User: The target is a YhcH/YjgK/YiaL family protein from Alistipes: MRFVLLLLLSLTIYSCNNNNISAAYWSEDKLNDWYTKSDWQHKFKAIPSSVTDKREFAIQVQKNPKSWQQALDFLCNNNLRTLAEGTYKITCDGNTFAIVSNYETKDSACFEAHRKYIDLQYVISGREKIKITSLDDVHGIVQPYNDTNDIEFYQTASSWQEIYTDSTQLVFLFPNQVHLPGIKVKDGEYVKKVVIKIPYIQ

The starting nanobody is: EVQLVESGGGLVQTGGSLRLSCTASGSISSFFFMGWYRQVPGTQYELVAGISSDGDTTYEDSVKGRFTISRDNAKNTLYLQMNSLKPEDTGMYYCAGVKFGKTHFSWGQGTQVTVSS

Co-folded model of the target and the binder:
Amino acid sequence: MRFVLLLLLSLTIYSCNNNNISAAYWSEDKLNDWYTKSDWQHKFKAIPSSVTDKREFAIQVQKNPKSWQQALDFLCNNNLRTLAEGTYKITCDGNTFAIVSNYETKDSACFEAHRKYIDLQYVISGREKIKITSLDDVHGIVQPYNDTNDIEFYQTASSWQEIYTDSTQLVFLFPNQVHLPGIKVKDGEYVKKVVIKIPYIQ
Amino acid sequence: EVQLVESGGGLVQTGGSLRLSCTASGSISSFFFMGWYRQVPGTQYELVAGISSDGDTTYEDSVKGRFTISRDNAKNTLYLQMNSLKPEDTGMYYCAGVKFGKTHFSWGQGTQVTVSS
Repeated sequence: MRFVLLLLLSLTIYSCNNNNISAAYWSEDKLNDWYTKSDWQHKFKAIPSSVTDKREFAIQVQKNPKSWQQALDFLCNNNLRTLAEGTYKITCDGNTFAIVSNYETKDSACFEAHRKYIDLQYVISGREKIKITSLDDVHGIVQPYNDTNDIEFYQTASSWQEIYTDSTQLVFLFPNQVHLPGIKVKDGEYVKKVVIKIPYIQ
Repeated sequence: EVQLVESGGGLVQTGGSLRLSCTASGSISSFFFMGWYRQVPGTQYELVAGISSDGDTTYEDSVKGRFTISRDNAKNTLYLQMNSLKPEDTGMYYCAGVKFGKTHFSWGQGTQVTVSS
């Protein structure tokens, strides 16, 4: 048996063990225990919303732990209320970044989906509603997927969840969660929001 | 925030035409998507026509063949040519778009289109 073959067998065994401990294979009890104890439940003043896909969250944190930690650090280590509108690098390579914006909430816009990035949305001040649905429930492509902006727009959806968001919640939206943010609760209200873009690792 | 200002609305008879214009306080080339939205009071905004920065267009089925969206980056203006107008086209028309690097829509104040029978 050559040394190279023994090395390949060693790598194969390592890969199998990593698959067995992947969050993709966790029981519901293990997943819930991990989720309840996560830094996102304890370190930052806002908690993950009720629409969080816990399994995708666990899988993606396992695949890219540094970017997720740096995203949490960005939220914890900045005075978000005074942070100027703009785009902020979070990782040195710029693949994780934040967009800070102010806008008036409206009745409607387009349902949108992303493919390259996960959205972490945090309302710094104000409030908005978000509709969340699946790719199976959307109808009518308004804007085909644009690679540069990582976005596709849809005309309508047949069903959705609607949640209220403010500074008490973090909203994580994975590529499988089509969403319509920025919906007004009351006419004439403004939102200051940060959206952190975290690479989605296939 | 960039301001979008619509003009060209008005009263027109069935079968008539209108051309809506939308000018931006900044460059419209900074928008990767722009569109015209229509609202009948008490309803949700409906996308009537959209145009990407690459020039790809999308139309609501009920306006296909009658409406044409275009943008002129040199004049900093988005247009909606509305032909063969019907009473069902009556509504408040808004210019809106999403800029590169932003995650929310910018909206104009609207222009009224009224089509009499």

Where is the site?

Model: It spans target strands bearing I99, E112, F153 and K197, and the loops around A109, Q143 and N149. Numbering is sequential along each chain, not by an antibody scheme. All structures and binding effects here are computed, not measured. The starting nanobody has no reliable pose.

User: Indicate whether F32L+T103E raises, lowers, or preserves predicted binding.

Model: Raises it greatly, making this the working design. A pose emerges, with L32 in CDR1 against the target's Q143, N146 and N149. In CDR3, E103 touches target I99 and forms a salt bridge with K197, though acidic E112 and D119 lie close. The charge pairing may anchor the loop, but neither edit is isolated.

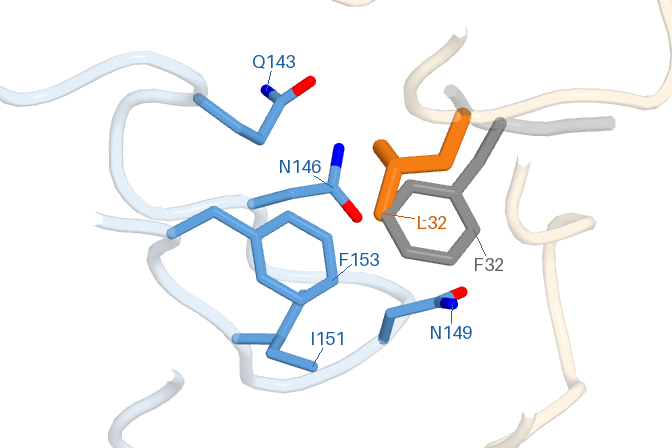
F32L near target Q143, N146 and N149, with the old side chain gray, the new one orange and target residues blue. These views use one predicted model apiece and draw its polar contacts as dashes; some don't hold up in repeat predictions, and the text doesn't count them.

User: Consider V98R+F100S. Does it raise, lower, or preserve predicted binding?

Model: Lowers it sharply, so the working design stays. In CDR3, R98 keeps valine's contact with target F153 and adds a salt bridge to E112, while S100 trades packing on T148 for a hydrogen bond to N149. However, the pose shifts: binder L32 leaves Q143 and N146, and framework Y37 loses its hydrogen bond to the target's A109 backbone. Those losses may outweigh the gains.

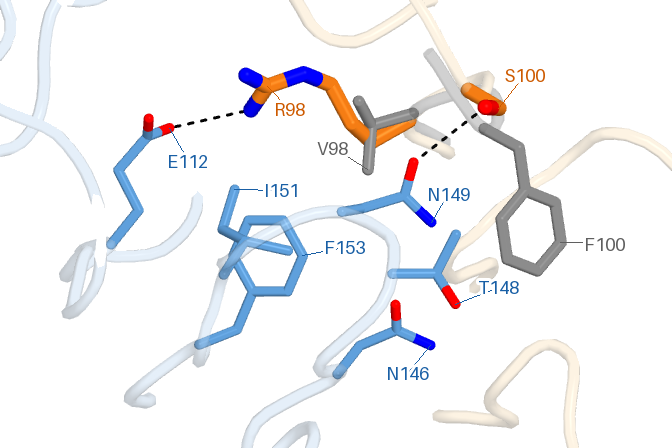
V98R+F100S with target E112, T148, N149 and F153.

User: Is Y59N+F105D a predicted upgrade?

Model: No, a large downgrade, with no dependable pose. Y59 in CDR2 had a backbone hydrogen bond to target Q155, and F105 in CDR3 lay against A109, C110 and F153. Putting a charge on that nonpolar patch is the likelier problem.

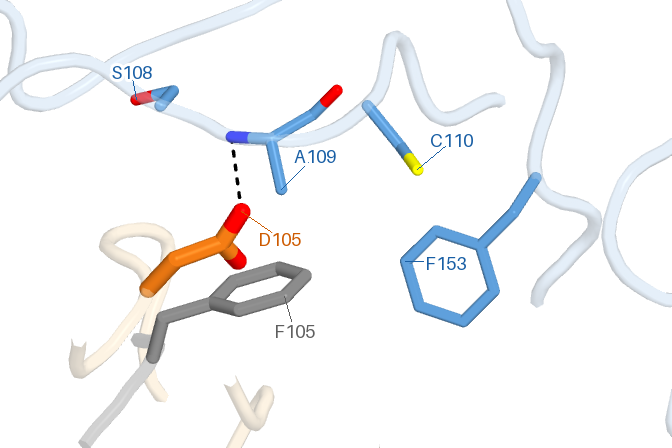
F105D with target A109, C110 and F153.

User: Indicate whether L32F+F100S raises, lowers, or preserves predicted binding.

Model: Raises it, and both edits enter the working design. The restored F32 gives up target N146 but reaches I151 and F153, greasy partners that plausibly suit its ring. S100 loses the T148 contact and only grazes N149. Binder S53 gains a hydrogen bond to N146, while Y59 and K99 lose backbone bonds to the target.

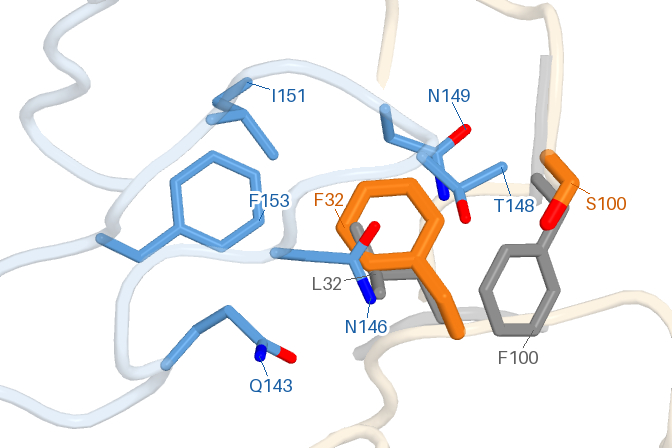
L32F+F100S with target Q143, N149, I151 and F153.

User: Consider V98L+S100F. What happens to predicted binding?

Model: It falls steeply, and no convincing pose remains. V98 sat against target F153, where leucine's different shape may fit poorly. F100 was compatible with a pose earlier, alongside L32, so its bulk alone is an incomplete explanation.

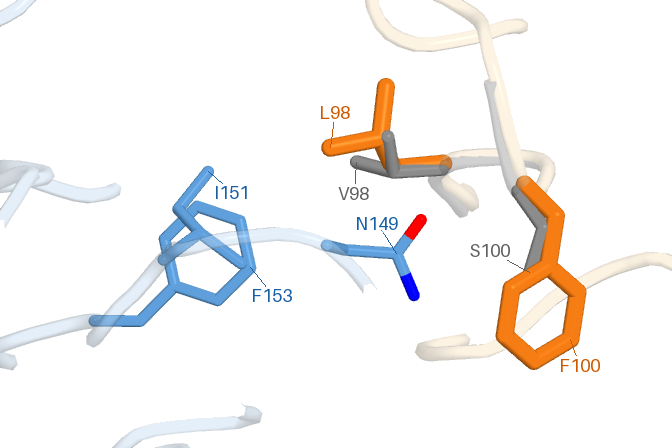
V98L+S100F with target N149, I151 and F153.

User: Is S52E+V98I a predicted upgrade?

Model: No, a large downgrade. E52 in CDR2 still touches target Q143, and I98 still touches F153. Binder Y37 and T58 gain contacts, but S53 loses its hydrogen bonds to Q143, and Y37 its bond to A109. The longer glutamate may disturb its neighbor's fit.

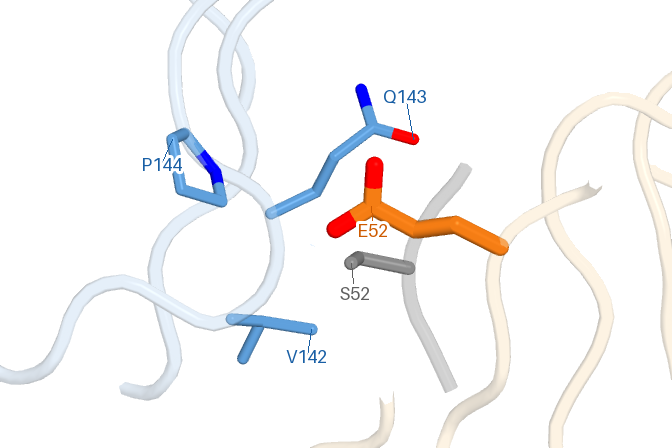
S52E with target V142, Q143 and P144.

User: Indicate whether S52D+H104E raises, lowers, or preserves predicted binding.

Model: Lowers it greatly, leaving the pose uncertain. S52 rested on target Q143, and H104 in CDR3 on target Y103. Both become acids, perhaps costly against a surface that already carries several.

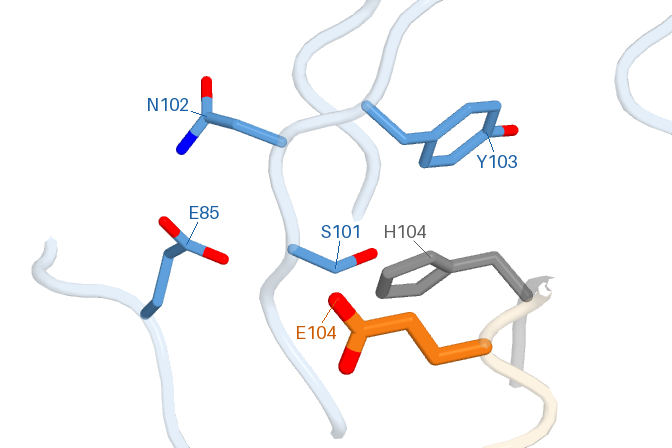
H104E laid onto the working design's pose, with target E85, S101 and Y103.

User: Consider S52R+G101S. Which way does predicted binding move?

Model: Far down, again without a reliable pose. Arginine may be too large beside target Q143. G101 in CDR3 made a backbone hydrogen bond to N149, which might depend on glycine's flexibility. Either edit could be responsible.

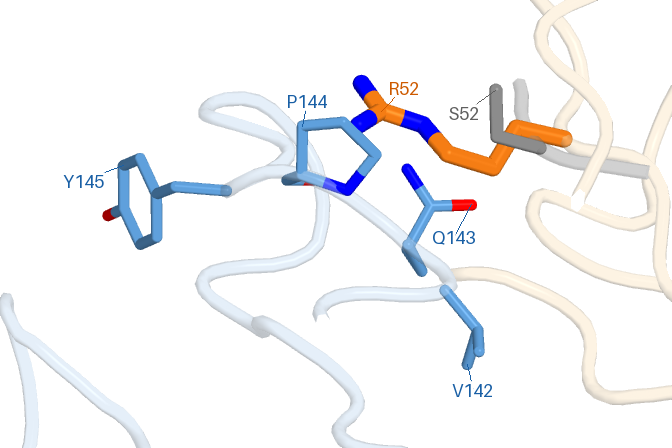
S52R laid onto the working design's pose, with target V142, Q143 and P144.

User: Is F32L+F105I a predicted upgrade?

Model: No, a large downgrade, with no settled pose. Both edits remove rings that met target F153. L32 has supported a pose before, so suspicion leans toward I105, whose branched side chain may cover A109 and C110 poorly.

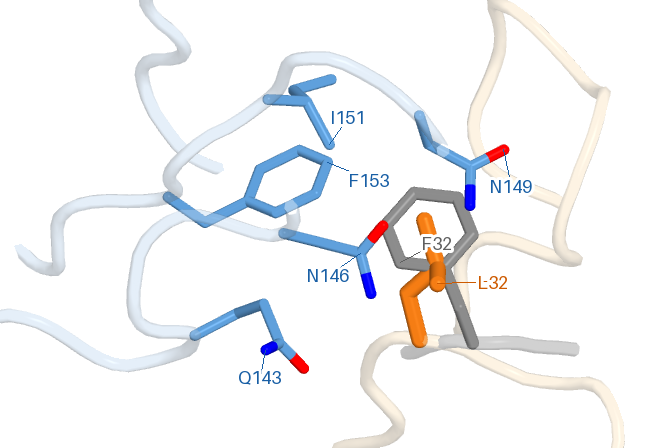
F32L with target Q143, I151 and F153.

User: Indicate whether E103T+F105W raises, lowers, or preserves predicted binding.

Model: Lowers it substantially. T103 keeps target I99 and V195 but gives up the K197 salt bridge. W105 touches the same residues as phenylalanine, yet binder Y37 loses its bond to A109, and S52 and S53 lose contacts with Q143. The missing charge or the larger ring could unsettle the fit.

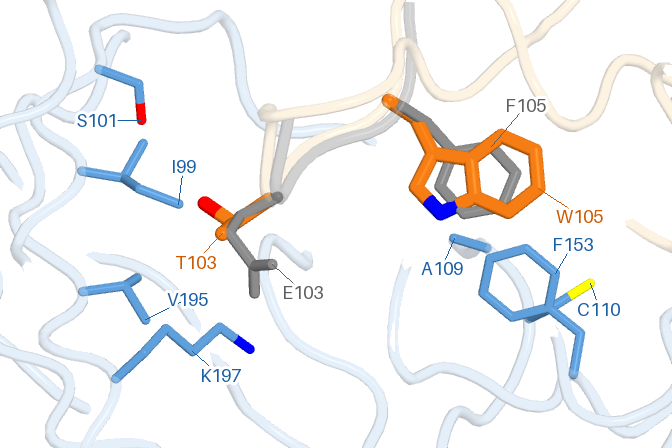
E103T+F105W with target I99, C110, F153 and K197.

User: Consider F33W+S53K. How does predicted binding respond?

Model: It drops a long way. W33 in CDR1 retains phenylalanine's contacts with target C110, V142, Q143 and F153. K53 holds no lasting contact, whereas serine hydrogen-bonded to Q143 and N146, and binder S52 also leaves Q143. Losing that polar network seems the likelier cause, despite a new bond from T58 to target V142.

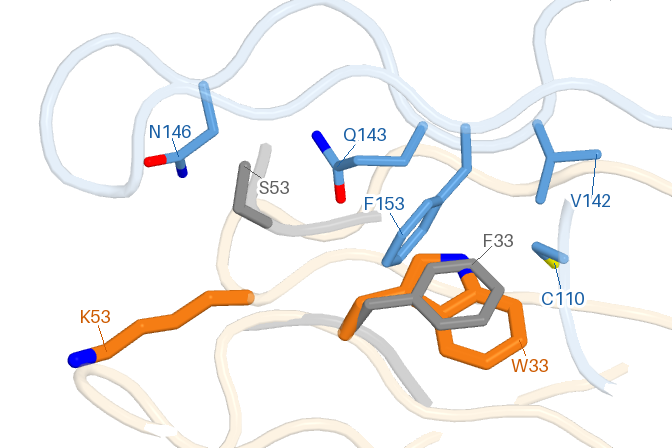
F33W+S53K with target V142, Q143, N146 and F153.

User: Is F32L+S100H a predicted upgrade?

Model: No, a downgrade. H100 packs against target N149 and hydrogen-bonds to it, but L32 trades I151 and F153 for N146, and binder S53 loses its N146 bond. The added polar contact apparently cannot replace the ring's packing.

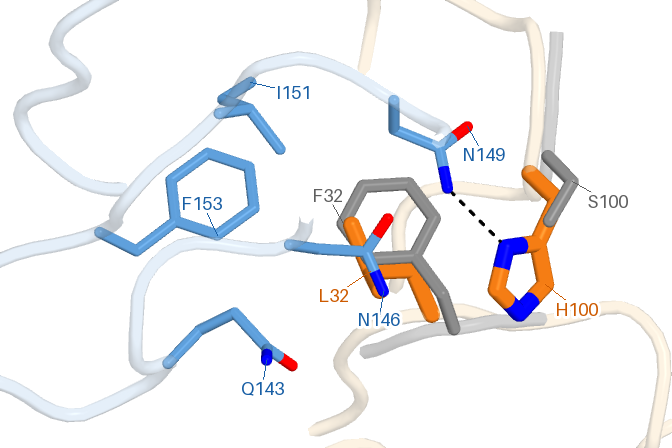
F32L+S100H with target N146, N149, I151 and F153.

User: Indicate whether I28L+V98R raises, lowers, or preserves predicted binding.

Model: Raises it, and the pair joins the working design. Position 28 in CDR1 has no persistent target contact either way. R98 keeps F153 and adds a salt bridge to target E112, making it the likelier contributor. R98 and S100 fared badly earlier alongside L32, so their value may depend on F32 steadying the pose, though L28 also differs.

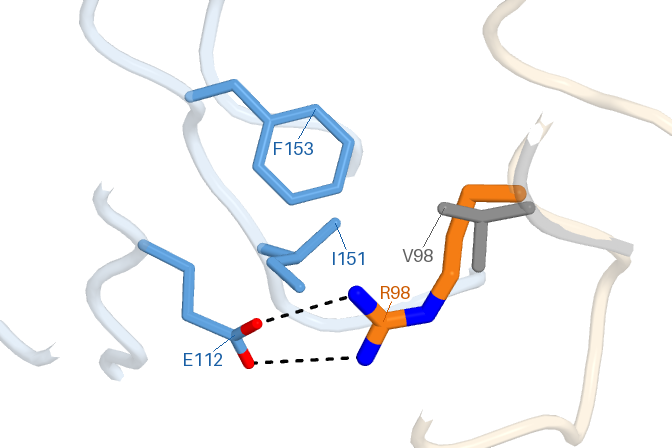
V98R with target E112, I151 and F153.

User: Consider S52G+R98I. What does it do to predicted binding?

Model: Lowers it markedly. I98 keeps target F153 but cannot pair with E112, and G52 scarcely reaches Q143. Binder F32 loses Q143 and F33 loses C110. New hydrogen bonds from binder L47 and T58 apparently do not compensate.

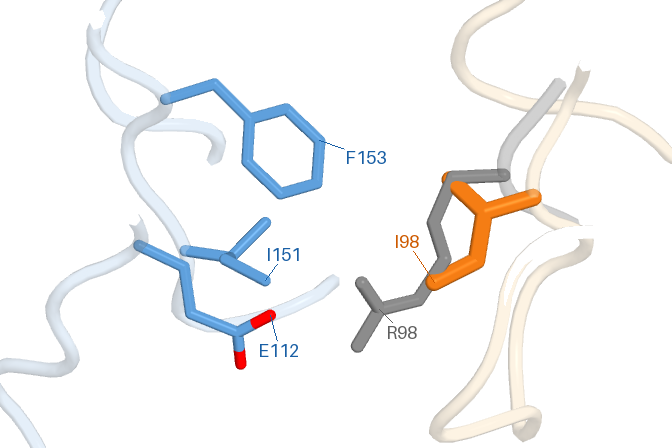
R98I with target E112, I151 and F153.

User: Is E103L+F105L a predicted upgrade?

Model: No, a downgrade. L103 lies against target I99, S101 and V195 but forfeits the K197 salt bridge. L105 keeps only A109, losing C110 and F153, while binder Y37 and W107 lose contacts with A109. Both the lost charge and the thinner packing may matter.

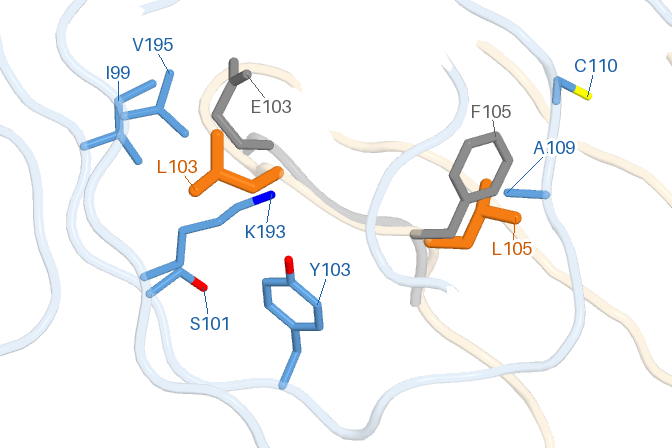
E103L+F105L with target I99, A109, C110 and V195.

User: Which design is best overall?

Model: The one carrying I28L+V98R+F100S+T103E, with F32 restored. It has a confidently modelled interface and is predicted to bind far better than the start: EVQLVESGGGLVQTGGSLRLSCTASGSLSSFFFMGWYRQVPGTQYELVAGISSDGDTTYEDSVKGRFTISRDNAKNTLYLQMNSLKPEDTGMYYCAGRKSGKEHFSWGQGTQVTVSS

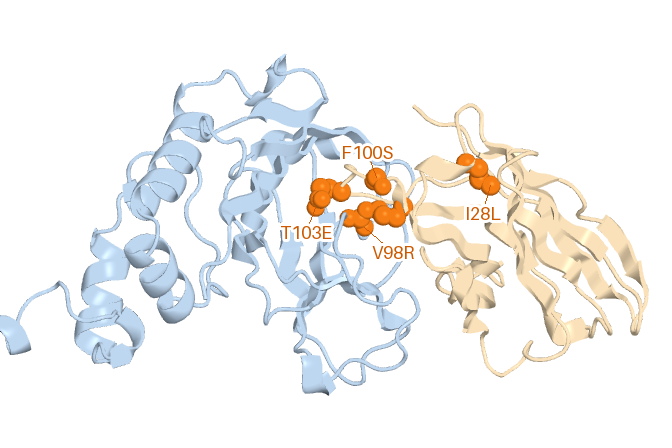
The final complex, with the target pale blue, the binder pale orange and side chains differing from the start as orange spheres.

User: What does this target want from a binder?

Model: The predictions favor phenylalanines at binder positions 32, 33 and 105, gathered around target F153. They also favor two salt bridges, from binder R98 to target E112 and from binder E103 to target K197. Small polar side chains suit the neighboring loop: S52 and S53 against target Q143, with S53 also bonding to N146, and S100 bonding to N149 in the final model. Framework Y37, Q39, Y45 and W107 hold the target's K106 to A109 stretch.

The predictions disfavor charged residues at 52 or 53, replacing F105, and removing either salt bridge. Variants that lose Y37's bond to A109 consistently fare worse, even when they gain other contacts. Since edits come in pairs, each single-position preference remains an inference.